Nanobody substitutions against ribosomal RNA small subunit methyltransferase B

The target, ribosomal RNA small subunit methyltransferase B from Gammaproteobacteria (possibly one domain of it): MWLRVNAQQNSVENYRTLLAEIGILAETSPHPQALRLASPTSVQKLPHFSEGVVTVQDLSAQWAAALLEPQNDEWILDACAAPGGKTTHILELAPQAKVIALDVEAHRLKRVEENLARLNQQAIIVCGDATKPEQWLAEIGQSAVKFDRILLDAPCSATGVIRRHPDIKWLRQETDIAQLTTLQKIF

The starting nanobody, numbered sequentially rather than by an antibody scheme: QVQLAETGGGLVQPGGARTLSCAASESIIDFYVVGWYRQAPGKPRELVAEINTLGKIYYGDSLKGRFTISRDNAANTVNLQMNNLAPEDTALYYCNAQPDEDSDEGQYWGQGTQVTVSS

Predicted complex (target, then binder):
């Protein structure tokens, strides 16, 4: 079970000490925010979980936001946002980024809302098909937006679009979203 | 590897009730979003109900009030109580488990249990 420590609220080392005080053993990793628990643990037992100090997220998924290198004031698309781990991670790294959290399944976007609220973060949440940006960009009043960065972590498409895995280094352009940067190399 | 087994399907008269049970091969309740989906012939699969790792319940739009989801952490089961069943509730009902976080681990599906409401 992997955790991400919210760098805006605590250090990995301090949080590891909090875990040890209650008998929870954790190991560090090369990723500066990641901790691996020795045994799976209920989130209700994790210190300050409801306050957004920690998130449950696999190590491979934590590298996605790190590789994205998000910057404040950038427009960033998370094209397969549910359940929101990557959306919230982007906003931990760049709190002033303009993030659109997109997913095709509307009920799963409620989980993104819950995670944003828990971490005291804000993003634009939209339900839509990542291959049809004109439709959902218009619905949110952002038809002129050009994304600086796009995170596309398959499988998110209901249309059978070829999926990408974060550890697979190949590029695919899914839409006419023109201002792609680092993530074009991932999809 | 999570394995899911559904029980409790069968024939039901209109207005009747039925409880479906989903047993998991591993302790899943604290680590997965668990729930029930259904698929009627010729229709897309739809959410019936789910429980997240914090115990928050989400029902499908048309099903609230007739169906109740519950979990038993000691038995490692997720149950669906269905009341006042109608012919439109006839479907194959699936148990689902999925990570509550971003994970390379995909979703797990049971094989499904048929509920048929006689017309």
């Amino acid at each position: 079970m992997w955790l991400r420590v919210n760098a805006q609220q605590n250090s990995v080392e301090n949080y590891r000490t909090l875990l040890a005080e209650i008998g929870i053993l954790a190991e560090t990793s090369p990723h500066p925010q990641a901790l691996r628990l020795a045994s799976p643990t209920s989130v209700q037992k994790l210190p300050h979980f409801s306050e957004g100090v920690v998130t449950v997220q696999d190590l491979s998924a934590q590298w996605a936001a790190a590789l994205l290198e998000p910057q404040n004031d950038e427009w960033i698309l998370d094209a397969c946002a549910a359940p929101g781990g990557k959306t919230t991670h982007i906003l931990e790294l760049a709190p002033q980024a303009k993030v659109i959290a997109l997913d095709v399944e509307a009920h799963r976007l409620k989980r993104v809302e819950e995670n944003l609220a828990r971490l005291n973060q804000q993003a634009i949440i939209v339900c839509g098909d990542a291959t049809k940006p004109e439709q959902w960009l218009a619905e949110i009043g952002q038809s002129a937006v050009k994304f600086d960065r796009i995170l596309l972590d398959a499988p998110c498409s209901a249309t059978g679009v070829i999926r990408r895995h974060p550890d697979i280094k190949w590029l695919r352009q899914e839409t006419d979203i023109a201002q792609l940067t680092t993530l074009q190399k991932i999809f | 590897q999570v394995q899911l087994a559904e029980t409790g399907g069968g024939l039901v008269q209109p207005g009747g009730a039925r409880t479906l049970s989903c047993a998991a091969s591993e302790s899943i309740i604290d680590f997965y979003v668990v729930g029930w989906y259904r698929q009627a012939p010729g229709k897309p699969r739809e959410l019936v109900a789910e429980i997240n790792t914090l115990g928050k319940i989400y029902y499908g739009d048309s099903l609230k009030g007739r169906f109740t989801i519950s979990r038993d952490n000691a038995a490692n089961t997720v149950n669906l109580q269905m009341n006042n069943l109608a012919p439109e509730d006839t479907a194959l009902y699936y148990c689902n488990a999925q990570p509550d976080e971003d994970s390379d681990e995909g979703q797990y599906w049971g094989q499904g249990t048929q509920v048929t409401v006689s017309s």

All structures and binding changes here are computed predictions, not measurements.

Q: Rank the binder's CDR2 substitution Y58K against its parent, the starting design. Which is predicted to bind more strongly?

A: The parent, which is kept. Its Y58 rests against target K110, while the variant cannot be placed reliably on the target. Losing the ring and bringing a positive charge near K110 may both hurt.

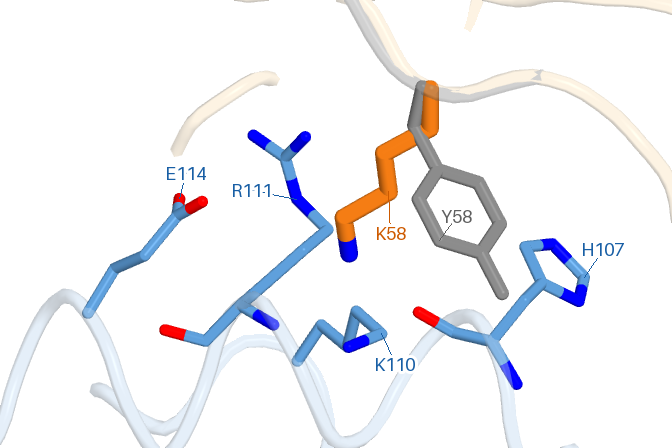
Y58K, laid onto the parent's pose near target H107, K110, R111 and E114, with the old side chain gray, the new one orange and target residues blue. The close-ups each come from a single predicted structure, whose polar contacts are dashed; the text follows the consensus of the predictions, so the two can differ.

Q: Does L54N, also in CDR2, improve predicted binding?

A: No, it is roughly neutral, and the parent stays. L54 makes a hydrophobic contact with target F49, which a polar asparagine should suit less well. The variant's placement is uncertain, so contacts cannot explain the tie.

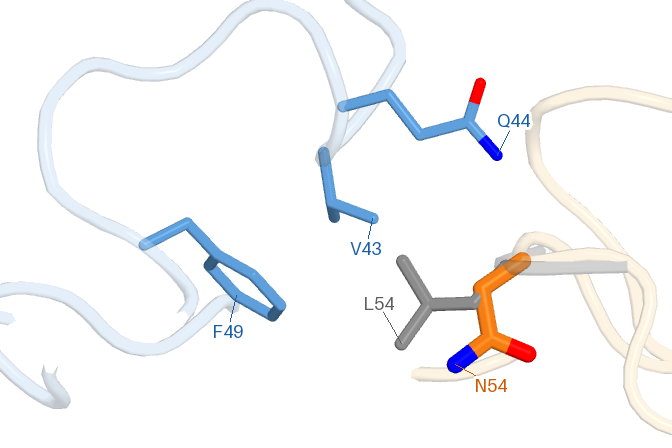
L54N beside target V43, Q44 and F49.

Q: How should Q98E, in CDR3, rank against the parent in predicted binding?

A: Above it, and it becomes the new parent. Q98 hydrogen-bonds to R108 on a target helix, and E98 turns that contact into a salt bridge. Glutamate has nearly the same shape, so the gain probably comes from its charge. Binder S103 also comes to rest against target D58.

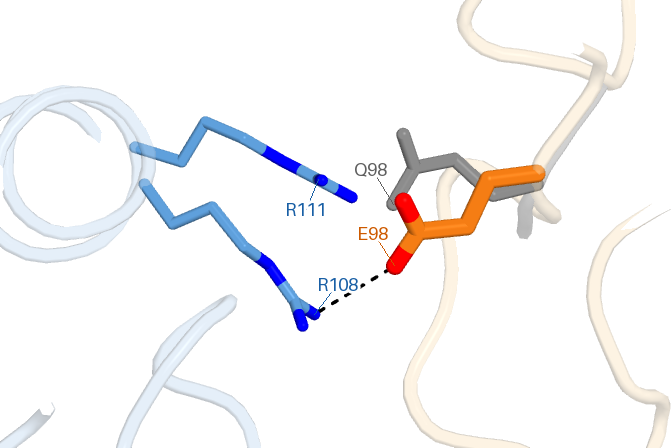
Q98E beside target R108 and R111.

Q: Does N52S, in CDR2, undermine the parent's predicted binding?

A: No, it keeps pace, though it is not adopted. In this parent N52 only grazes target E114, and the shorter serine makes no lasting contact. There is apparently little to lose here.

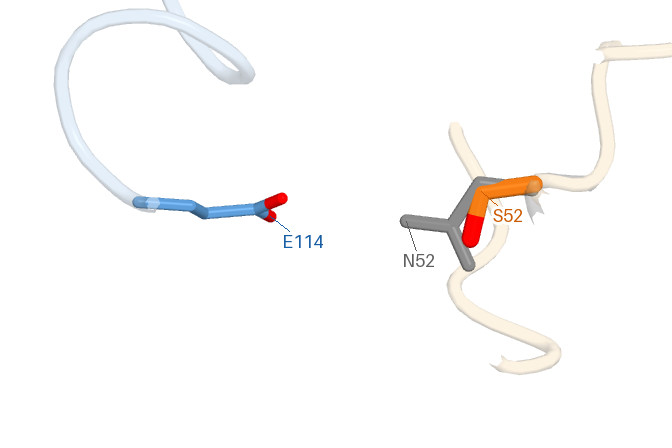
N52S beside target E114.

Q: What does F31H, in CDR1, do to predicted affinity?

A: It reduces it, so F31 stays. Phenylalanine lies against both P40 and T41 in a target loop, whereas histidine keeps only P40. The smaller, more polar ring seems to cover this surface less well.

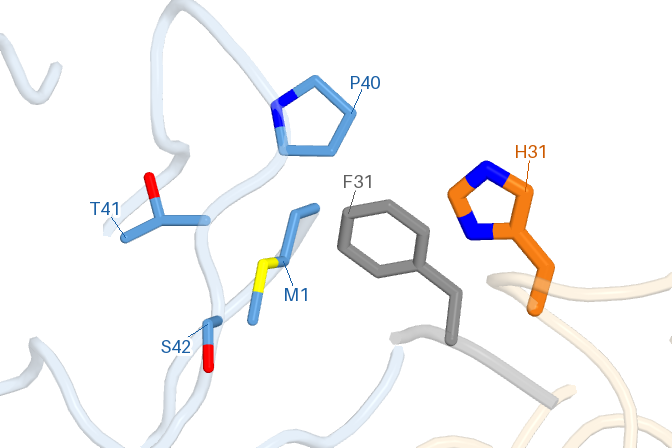
F31H beside target M1, P40, T41 and S42.

Q: After E101P and D104S together in CDR3, is the binder expected to bind more or less avidly?

A: More avidly, and both are carried forward. E101 touches target V56 but sits close to the like charge of target D58. P101 instead nestles against target T55, G84, G85 and N115, with a backbone-to-backbone hydrogen bond to G85. D104 hydrogen-bonds to target S60, while S104 just brushes target D58 and A61.

The binder also shifts. Its E50 gains a salt bridge to target R111, its D100 trades R111 for a hydrogen bond to N115, and its D102 bonds to the backbone of target D58. The salt bridge from binder K56 to E114 and the packing of binder Y58 on K110 are lost. Less charge repulsion and a snugger loop are plausible causes, but neither substitution can be credited alone.

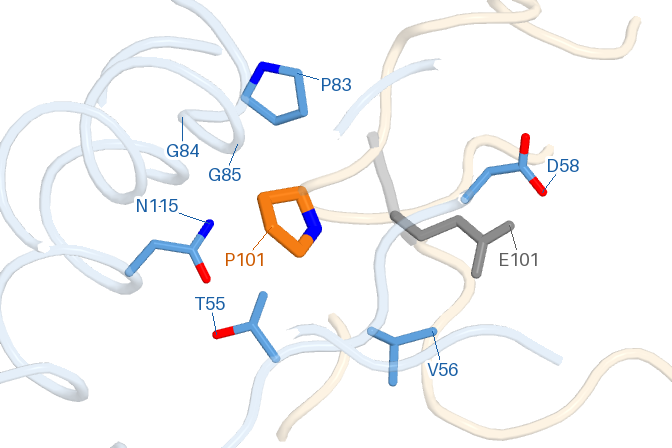
E101P among target T55, V56, D58, P83, G84, G85 and N115.

Q: Rank F31M against the parent. Which is predicted to bind more strongly?

A: The parent, by a wide margin, so it is kept. F31 now lies against target M1 and V56, and the methionine variant has no dependable placement. Methionine is hydrophobic too, which suggests that the flat, rigid shape of the ring matters.

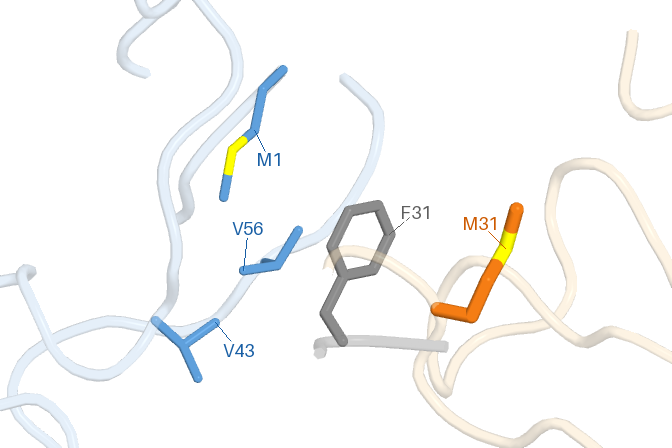
F31M, laid onto the parent's pose near target M1, V43 and V56.

Q: Do D30V and V33A, both in CDR1, improve predicted binding?

A: No, they make it much worse and are dropped. D30 touches target S42, but valine holds no contact there. V33 sits against target R111, which alanine hardly reaches. The binder moves, and although its Y58 regains K110, its D100 loses the bond to N115 and its P101 loses both packing and backbone bonding to G85. Either substitution could be what unsettles CDR3.

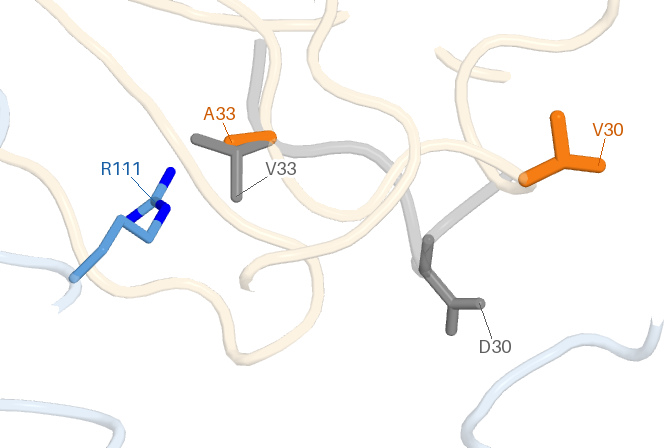
D30V and V33A near target R111, with the parent laid onto the variant's pose.

Q: How should the variant with E50T in CDR2 and D100N in CDR3 rank in predicted binding?

A: Far below the parent, which stays. E50 forms a salt bridge with target R111, and the short, neutral threonine scarcely meets it. N100 keeps the hydrogen bond that D100 makes to target N115. As the binder shifts, its D102 gains a salt bridge to K86 but loses the backbone of target D58, and its P101 loses N115 and the bond to G85. The broken R111 bridge is the likelier cause, though it is not tested alone.

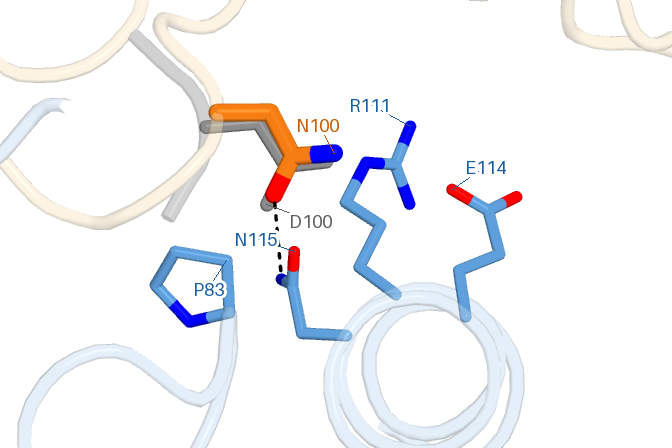
D100N beside target P83, R111, E114 and N115.

Q: Do D30N in CDR1 and Y58H in CDR2 undermine the parent's predicted binding?

A: Yes, severely, and neither is kept. N30 lets go of target S42, while H58 preserves the tyrosine's hydrogen bond to target E114. Binder K56 regains its salt bridge to E114, but binder P101 again loses N115 and its backbone bond to G85. These modest local changes do not readily explain so large a drop.

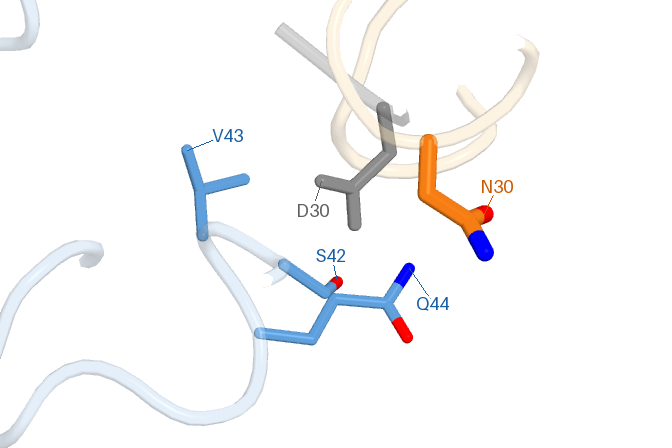
D30N beside target S42, V43 and Q44.

Q: What do D30S in CDR1 and P99R in CDR3 do to predicted affinity?

A: They raise it, and this variant becomes the parent. S30 touches target S42 more lightly than D30 does, and R99, like P99, only skims target P83. The one new contact is a hydrogen bond from the backbone of binder L54 to target Q44. The loops may settle differently, but the substituted side chains offer no clear explanation.

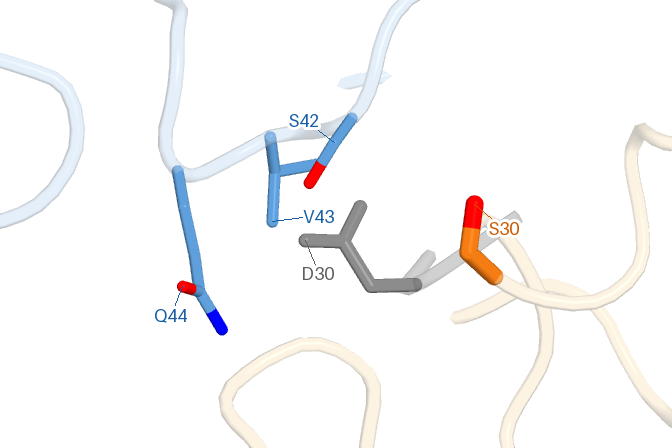
D30S beside target S42, V43 and Q44.

Q: After V33N in CDR1 and P101N in CDR3, is the binder expected to bind more or less avidly?

A: Much less avidly, so the parent stays. N33 still lies against target R111, but puts a polar group where valine offers a nonpolar surface. N101 retains target T55, G85 and N115, including the backbone bond to G85, but gives up proline's contacts with P83 and G84. It adds a hydrogen bond to N115 while binder D100 loses its own. Poorer nonpolar packing or a looser CDR3 could be responsible.

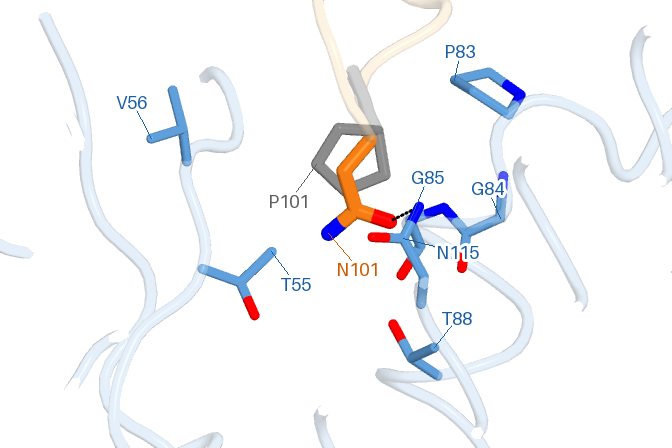
P101N among target T55, V56, P83, G84, G85, T88 and N115.

Q: Rank the variant with F31L in CDR1 and T53S in CDR2 against the parent. Which is predicted to bind more strongly?

A: The parent, which is retained. F31 spans target M1 and P40, whereas leucine reaches only M1. Threonine and serine at 53 both make only glancing contact with target V43 and Q44. The lost P40 contact is the visible difference, although T53S may contribute.

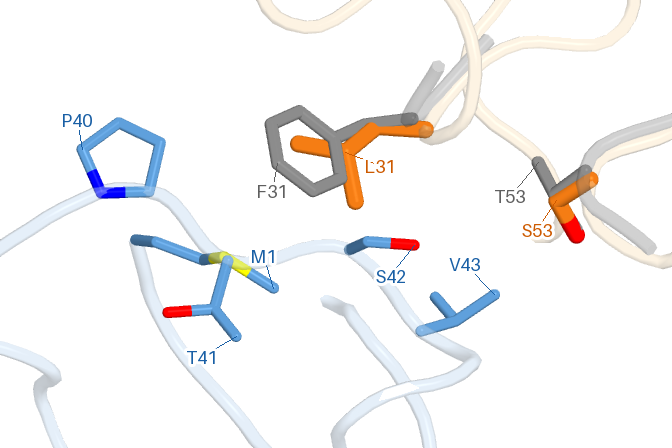
F31L and T53S near target M1, P40, T41, S42 and V43.

Q: Does T53R, in CDR2, improve predicted binding?

A: No, it makes it much worse and is discarded. Where threonine sits lightly by target V43 and Q44, arginine presses against V43 and V56, and the binder shifts. Binder K56 gains contact with E114, and binder D100 with target Q57 and D58. However, binder V33 leaves R111, framework Y37 stops packing against target H107, and binder L54 loses its bond to Q44. The long, charged side chain probably levers the binder away from a better fit.

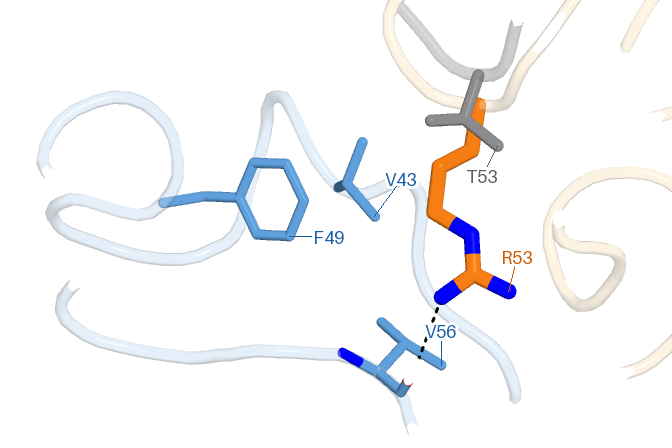
T53R beside target V43, F49 and V56.

Q: How should the variant with S30D and F31L, both in CDR1, rank in predicted binding?

A: Level with the parent, which stays. D30 turns serine's faint contact with target S42 into packing and a hydrogen bond. L31 again keeps target M1 and loses P40, and the bond from binder L54 to Q44 disappears. The aspartate may offset leucine's cost, or T53S may account for the earlier drop.

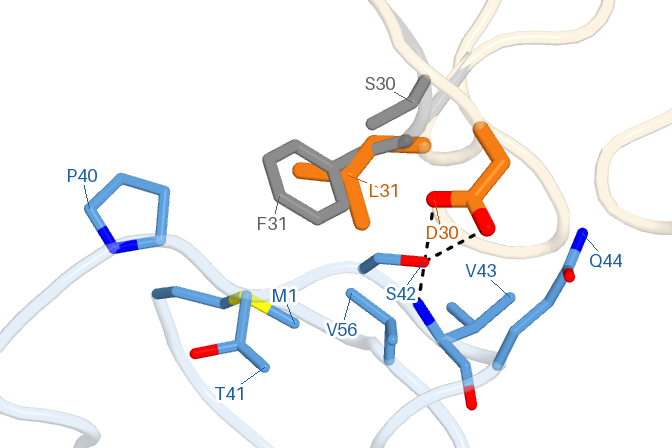
F31L and S30D near target M1, P40, T41, S42, V43, Q44 and V56.

The best design overall carries D30S, Q98E, P99R, E101P and D104S. It is predicted to bind far better than the start, with moderate confidence in its modelled interface.

Its sequence: QVQLAETGGGLVQPGGARTLSCAASESIISFYVVGWYRQAPGKPRELVAEINTLGKIYYGDSLKGRFTISRDNAANTVNLQMNNLAPEDTALYYCNAERDPDSSEGQYWGQGTQVTVSS

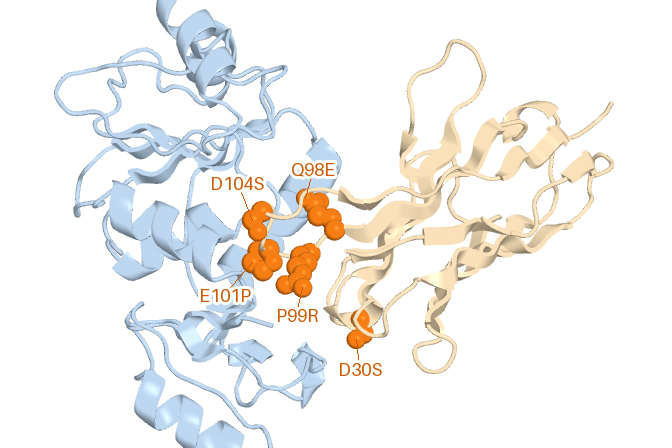
The final complex, with the target pale blue, the binder pale orange and the side chains that differ from the start as orange spheres.

The predictions favor acidic binder residues facing the target's helical arginines: E98 with R108 and R111, and E50 with R111. Around them, they favor nonpolar V33 against R111, Y37 against H107, and Y58 against K110 and E114. In CDR3 they favor compact, rigid P101 against target T55, P83 to G85 and N115, with its backbone bonded to G85. On either side, binder D100 bonds to N115 and binder D102 to the backbone of target D58. In CDR1 they favor phenylalanine at 31, across target M1 and P40.

The predictions argue against lysine at binder position 58, histidine or methionine at 31, and a bulky arginine at 53. On evidence from paired substitutions only, they also discourage shrinking V33 or making it polar, removing the charge at 50, and placing an acid at 101 near target D58. Binder positions 52 and 54 appear more tolerant, though each rests on a single substitution.